Scientist: The surface this nanobody covers, on an archaeal MPN domain-containing protein, spans a helix, neighbouring strands and loops.

The target is MQQISRIDRETLGFILGASRSSHPREFAGVLRAAGDVVKEVLILPGTLSSDESAVLRLHMLPIDPSACGTVHSHPSTSASPSGEDLAMFAKFGYIHIIAASPYDERSWKAYNHRGEEVILEVVG

The starting binder, numbered sequentially, is QVQLQESGGGLVQAGGSLRLSCAASGSISSYRVWTWYRQAPGKQREWVATMYSSGSTQYASSVEGRFTLSRDNAKNTVYLQMNSLKPEDTAVYYCNLWTSSGQYWGQGTQVTVSS

Computed backbone of the complex, before any changes:
């Protein structure tokens, strides 16, 4: 079982910037890891429709053994998971990131599959 | 502001090849995700291919094996090599770039494949 404990600074910068650019629409993607580091975000095909919850499009994800979890943004200031988010976390991956407005380095949180907050060390 | 310029489109016979380029100008982050879309008249825009920041690629099933992405990070440019072209590939091809500062679109380049 791969334990994720860190996130690459450029990858986090991308998550926050993409979320900000998408606001007020939700940004979503699948996280890839290299070792214990979240290193990359897969952008879902068909994400041109910005009115849909991007979490609901998980069936369009490519099969990828390096996929470790999910990311999505909230248009609100809350990075707390909804009930729908918690249900999805329980079904897919080990690590989940929520970014919230204003999408800066203090407005995101990571969670495990049980919805418990985990701390990712920013590296790079 | 980032601006994208596609080039390399044109008219080609079925079975032929074209290479599309998309060059970004302006200040962009090192983290970049390049995507090509296409849109034929009267149809919805269709995803074609994506190159992720790591250099890994994904292709739509309709083009896999025929189209190949490559990039030159020093020139902020992505390329789409299109081989074994079919009339069904006729469309305006759009470049899309995701960076930490946002999402950007090019204006498109026409590809016409005659039978």

Colleague: All structures and binding outcomes here are computed, with nothing measured at the bench.

Scientist: The first trial puts phenylalanine in place of the binder's Tyr52 (CDR2) and threonine in place of Gly102 (CDR3). Does binding strengthen, weaken or hold?

Colleague: It weakens sharply, by this estimate. Tyr52 lies against target Glu40 and Leu42 and hydrogen-bonds to Ile43's backbone, while Gly102 grazes target Ser21. The variant has no reliable placement, and either change could be responsible.

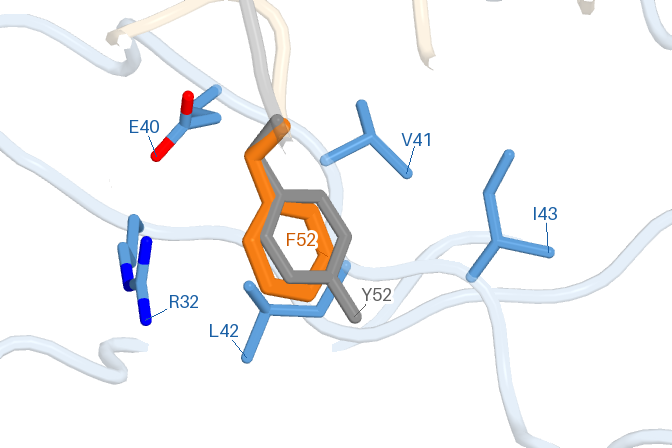
Phenylalanine at 52, overlaid on the earlier pose near target Glu40 and Ile43, with old side chain gray, new orange and target blue. Dashes in these pictures mark polar contacts in a single prediction; the description keeps to bonds found in a majority of the models.

Scientist: How do glutamate for Ser30 (CDR1) and glutamine for Ser56 (CDR2) look?

Colleague: Very poor in the prediction, with no dependable pose. The serines hydrogen-bond to target Glu10 and Arg32 respectively. Glutamate might repel Glu10, though that change isn't isolated.

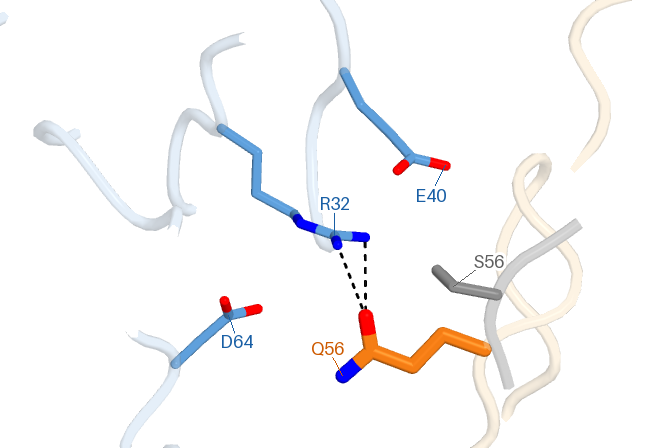
Glutamine at 56 near target Arg32 and Glu40.

Scientist: Do histidine for Ser30 and valine for Ser53 (CDR2) at least equal the current lead?

Colleague: They roughly match it, as modelled, so the lead stays. Histidine loses the hydrogen bond to target Glu10, which seems dispensable. Valine keeps the bond to target Glu40, since it comes from the binder's backbone.

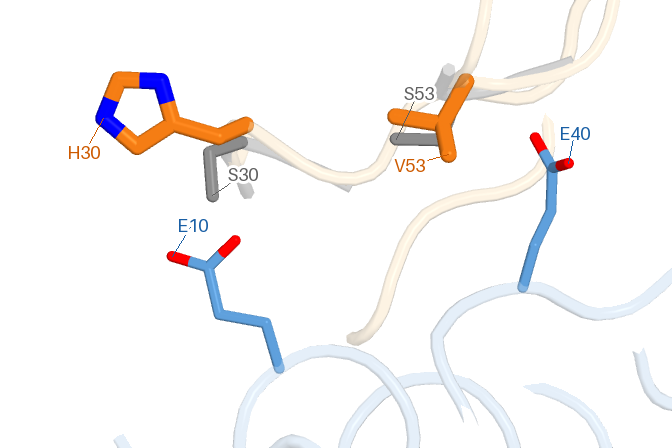
Histidine at 30 and valine at 53 with target Glu10 and Glu40.

Scientist: What's your estimate for tryptophan in place of Tyr52, with threonine for Ser100 (CDR3)?

Colleague: Weaker binding. Tryptophan packs against target Leu42 and Ile43 but loses the hydrogen bond. Threonine presses on the target helix at Gly13 and Phe14, which serine only brushes. Either could cost.

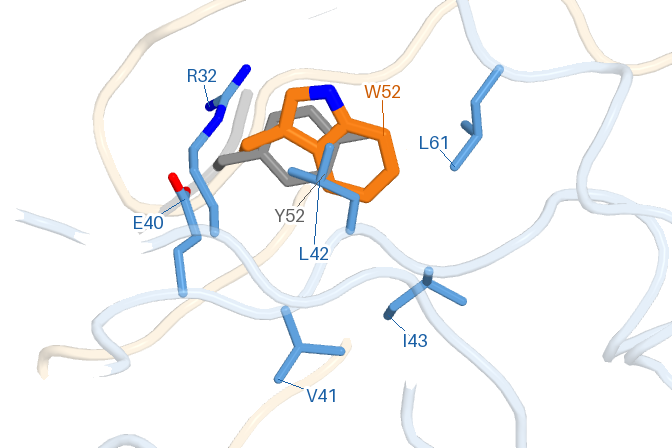
Tryptophan at 52 near target Leu42 and Ile43.

Scientist: How about tryptophan for Val33 (CDR1) and lysine for Ser54 (CDR2)?

Colleague: Predicted binding deteriorates badly. Val33 rests on target Ile43, and Ser54 hydrogen-bonds to target Glu40. Both replacements may be too bulky, but no trustworthy pose emerges to show it.

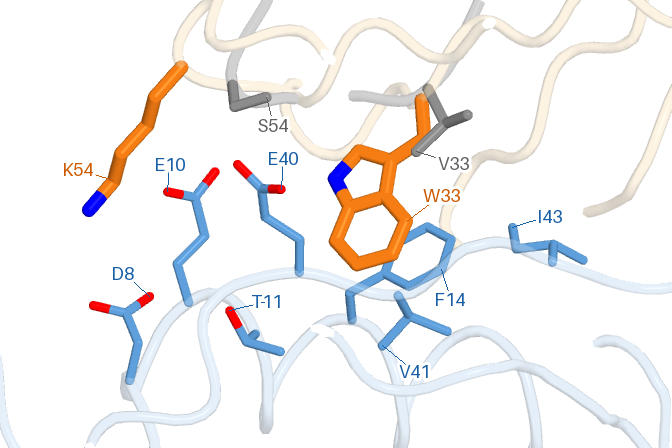
Tryptophan at 33 and lysine at 54 near target Phe14, Glu40 and Ile43.

Scientist: Does glutamine in place of Ser53 measure up?

Colleague: It surpasses the current lead in the prediction and replaces it. The backbone bond to target Glu40 persists, while binder Tyr31 and Tyr52 stop packing on Glu40, and Trp105 leaves target Leu48. These contacts don't explain the gain.

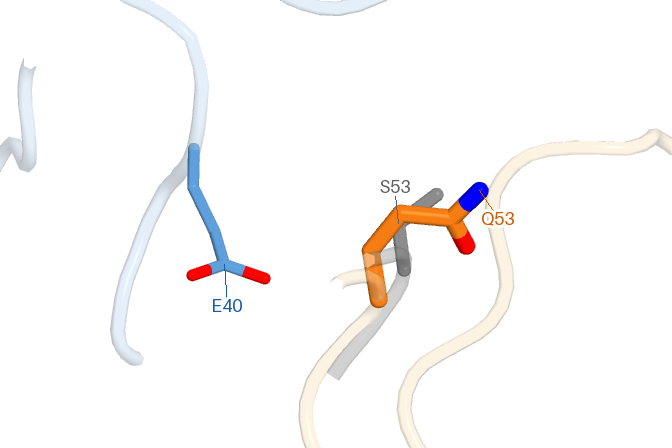
Glutamine at 53 beside target Glu40.

Scientist: Which way do phenylalanine for Tyr31 (CDR1) and serine for Asn96 (CDR3) move binding?

Colleague: Far down, by this estimate, without a credible pose. Tyr31 packs on target Phe14 and hydrogen-bonds to Val41's backbone; Asn96 has no lasting target contact. I suspect the missing hydroxyl, but Asn96 could support the loop.

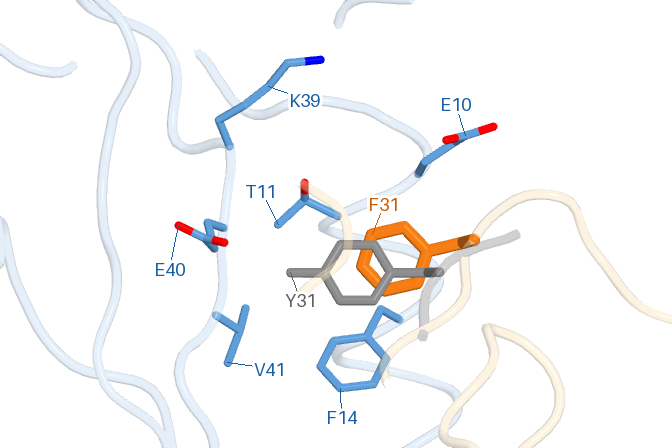
Phenylalanine at 31 near target Phe14 and Val41.

Scientist: How does alanine in place of Gly102 look?

Colleague: Poor; modelled binding declines. Both residues just skim target Ser21, and binder Tyr52 regains contact with Glu40, so the contacts offer no explanation. The loop may need glycine's flexibility.

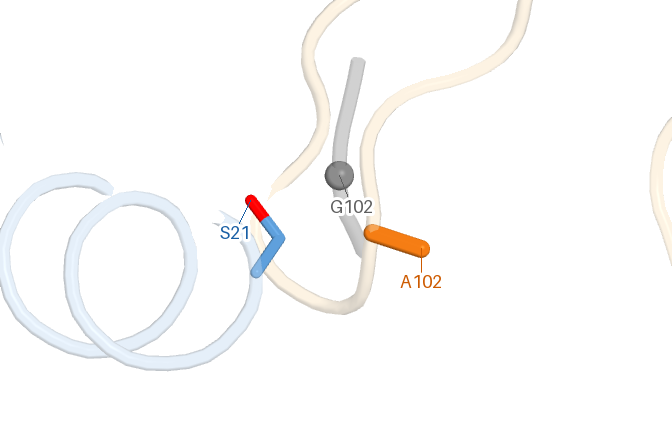
Alanine at 102 beside target Ser21.

Scientist: Can glutamine for Tyr52 with leucine for Trp98 (CDR3) match the current lead?

Colleague: They beat it, as computed, and both carry forward. Glutamine keeps contact with target Leu42 and restores the hydrogen bond to Ile43's backbone. Leucine gives up target Phe27 but still covers the hydrophobic Phe14, Ala18, Ile43 and Leu48. Binder Ser54 also gains a bond to target Arg32, while Gln58 leaves target Pro62. Neither change earns sole credit.

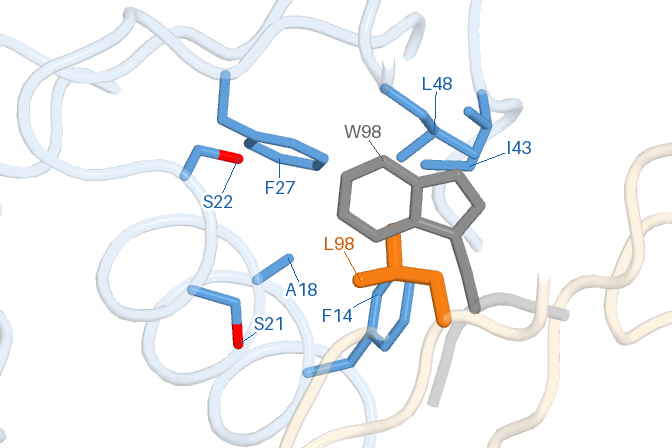
Leucine at 98 among target Phe14, Ala18, Phe27, Ile43 and Leu48.

Scientist: What do you expect from valine in place of Ser100?

Colleague: Binding is predicted to weaken. Serine lightly touches the target helix from Glu10 to Arg20, whereas valine packs on Gly13 and Phe14. A branched side chain may crowd that spot.

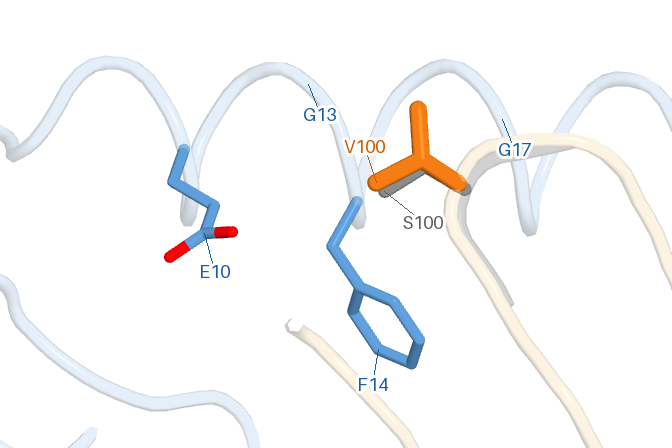
Valine at 100 near target Gly13 and Phe14.

Scientist: How do methionine for Ser56 and histidine for Gln103 (CDR3) look?

Colleague: Promising: predicted binding improves, making this the current lead. Methionine trades serine's hydrogen bond to target Arg32 for hydrophobic packing on Leu42. Histidine rests on target Leu48, as glutamine does. The new packing could explain the gain, though histidine may contribute.

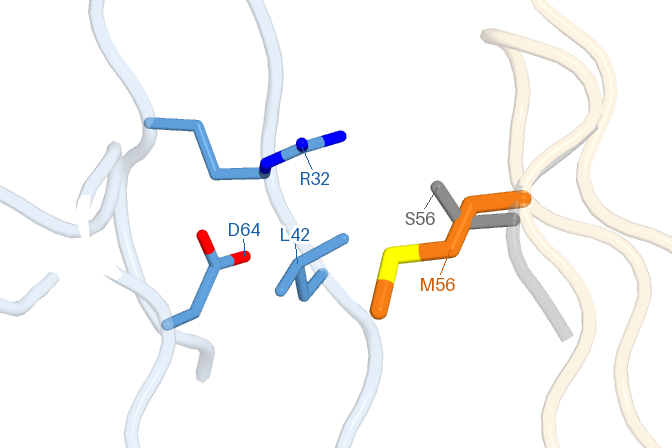
Methionine at 56 near target Arg32 and Leu42.

Scientist: Do methionine for Val33 and tyrosine for Ser100 clear that bar?

Colleague: They fall far short in the prediction, with no convincing pose. Val33 sits against target Phe14 and Ile43, and Ser100 borders the helix. Either larger residue might overfill its space.

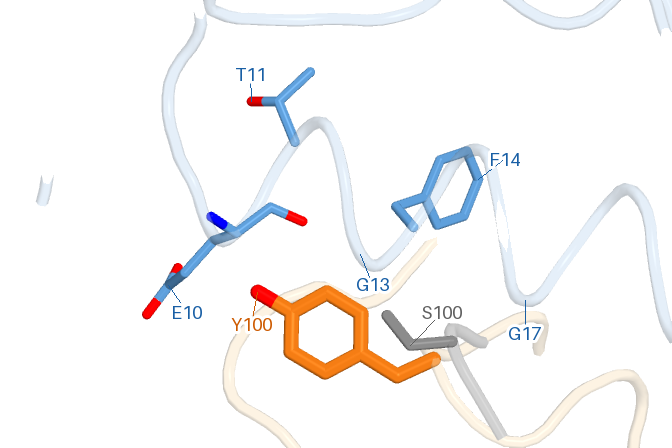
Tyrosine at 100 near target Gly13, Phe14 and Gly17.

Scientist: Does asparagine in place of Ser54 strengthen, weaken or preserve binding?

Colleague: It weakens it greatly, by this estimate. Serine hydrogen-bonds to target Arg32 and Glu40; asparagine merely brushes them, and binder Gln53 loses its bond to Glu40 too. This network apparently needs a short hydroxyl side chain.

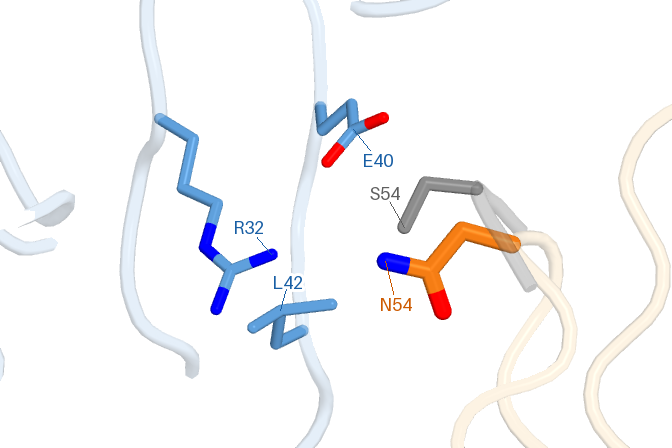
Asparagine at 54 near target Arg32 and Glu40.

Scientist: And how does threonine for Ser100 look by itself?

Colleague: Unfavorable; computed binding drops. Threonine packs on target Gly13, replacing serine's light touch. It retains a hydroxyl, so the extra bulk seems the likelier problem, as with valine.

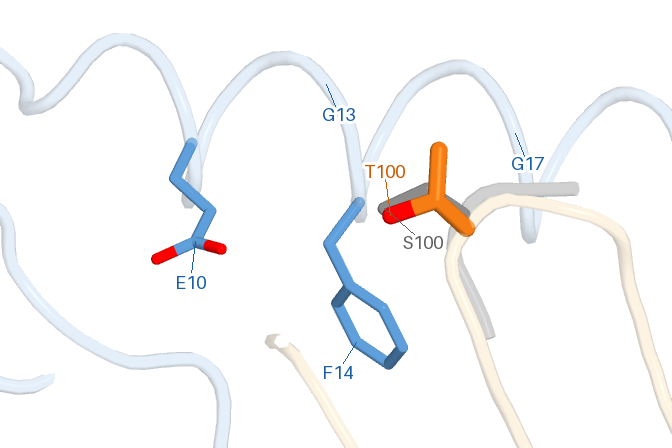
Threonine at 100 beside target Gly13.

Scientist: Do threonine for Tyr31 and asparagine for Gln53 keep up with the current lead?

Colleague: They're predicted to lag far behind. Threonine keeps target Phe14 but loses tyrosine's contacts with Glu10, Thr11 and Val41's backbone, probably for lack of reach. Asparagine loses the backbone bond to target Glu40, and Ser54's bond to Arg32 disappears. Both sites suffer.

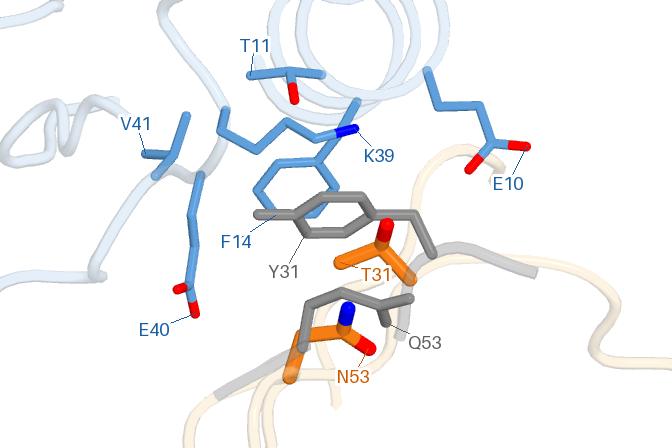
Threonine at 31 and asparagine at 53 near target Phe14, Glu40 and Val41.

Scientist: Your estimate for lysine in place of Gln52?

Colleague: Much weaker binding, and no reliable pose. Glutamine packs on target Leu42 and bonds to Ile43's backbone. Lysine may bury a charge beside those hydrophobic residues.

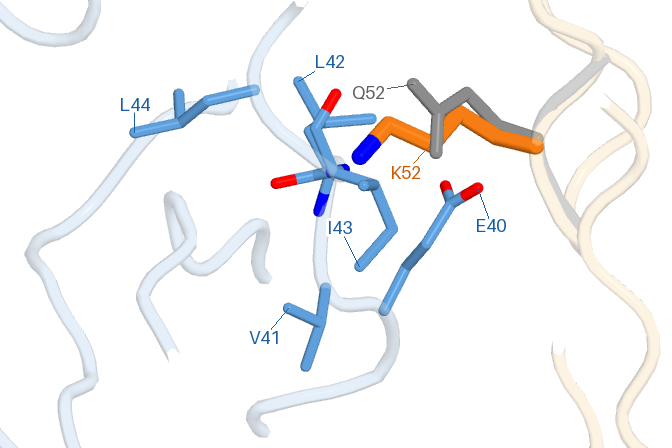
Lysine at 52, overlaid on the earlier pose near target Leu42 and Ile43.

Scientist: How do threonine for Ser54 and histidine for Ser100 look?

Colleague: Very poor, as modelled. Threonine preserves the bonds to target Arg32 and Glu40 and adds packing on Glu40. Histidine only grazes the helix, and binder Tyr31 loses target Glu10. Other results at 100 make histidine suspect, but the contacts don't explain so large a drop.

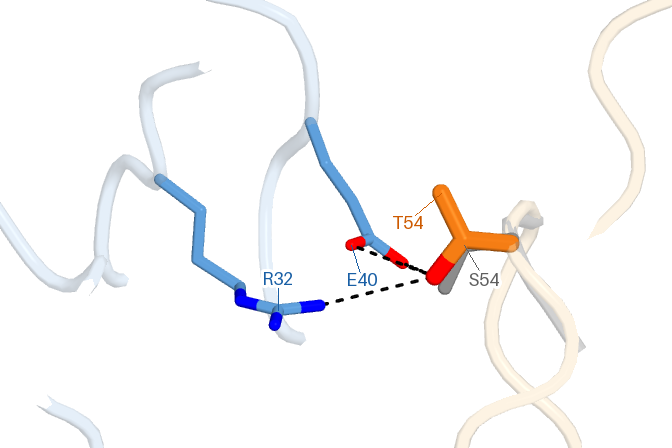
Threonine at 54 with target Arg32 and Glu40.

Scientist: Is tryptophan in place of Tyr31 at least as good as the current lead?

Colleague: No, it's predicted to be far worse. It keeps target Glu10, Thr11 and Phe14 and adds Glu40, but loses the hydrogen bond to Val41's backbone. The Gln53 bond to target Glu40 and the Ser54 bond to Arg32 also vanish. Extra packing apparently can't replace those bonds.

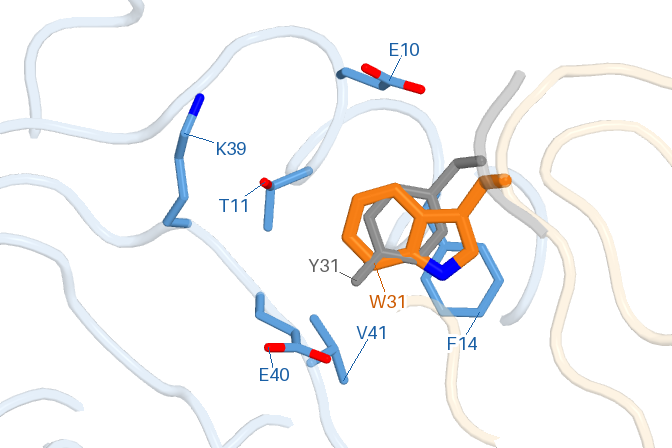
Tryptophan at 31 near target Phe14, Glu40 and Val41.

Scientist: Which design comes out best overall?

Colleague: The one carrying Gln52, Gln53, Met56, Leu98 and His103. It has a confidently modelled interface and far better predicted binding than the start.

Its sequence is QVQLQESGGGLVQAGGSLRLSCAASGSISSYRVWTWYRQAPGKQREWVATMQQSGMTQYASSVEGRFTLSRDNAKNTVYLQMNSLKPEDTAVYYCNLLTSSGHYWGQGTQVTVSS

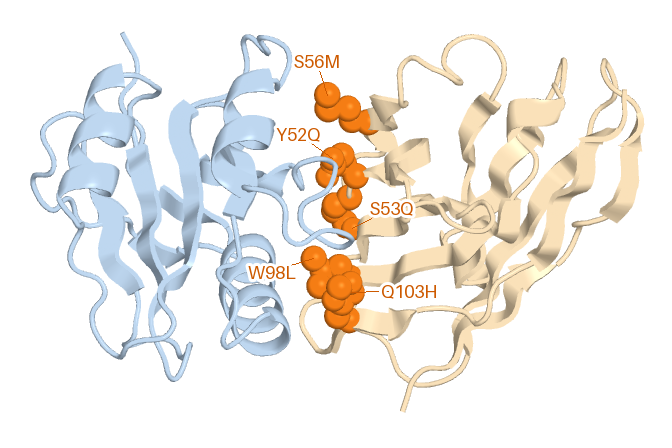
The final complex, target pale blue and binder pale orange, with changed side chains as orange spheres.

Scientist: So what does this target want from a binder?

Colleague: The predictions favor precise hydrogen bonds along the target's Glu40 to Ile43 stretch: binder Tyr31 to Val41's backbone, Gln52 to Ile43's backbone, and Ser54 to Glu40 and Arg32. Position 53 bonds through its backbone, with glutamine preferred.

Around these, they favor moderately sized hydrophobic side chains: binder Val33 and Leu98 on target Phe14 and Ile43, and Met56 on Leu42. Binder His103 and framework Tyr37 cover target Leu48, and framework Trp47 covers Pro45. Leu98 and Met56, like Gln52 and His103, are supported only by paired changes.

They also favor keeping Ser100 and Gly102 small. The things to avoid are extra bulk against the helix, lysine at 52, asparagine at 54, and giving up Tyr31's hydroxyl, even for more packing.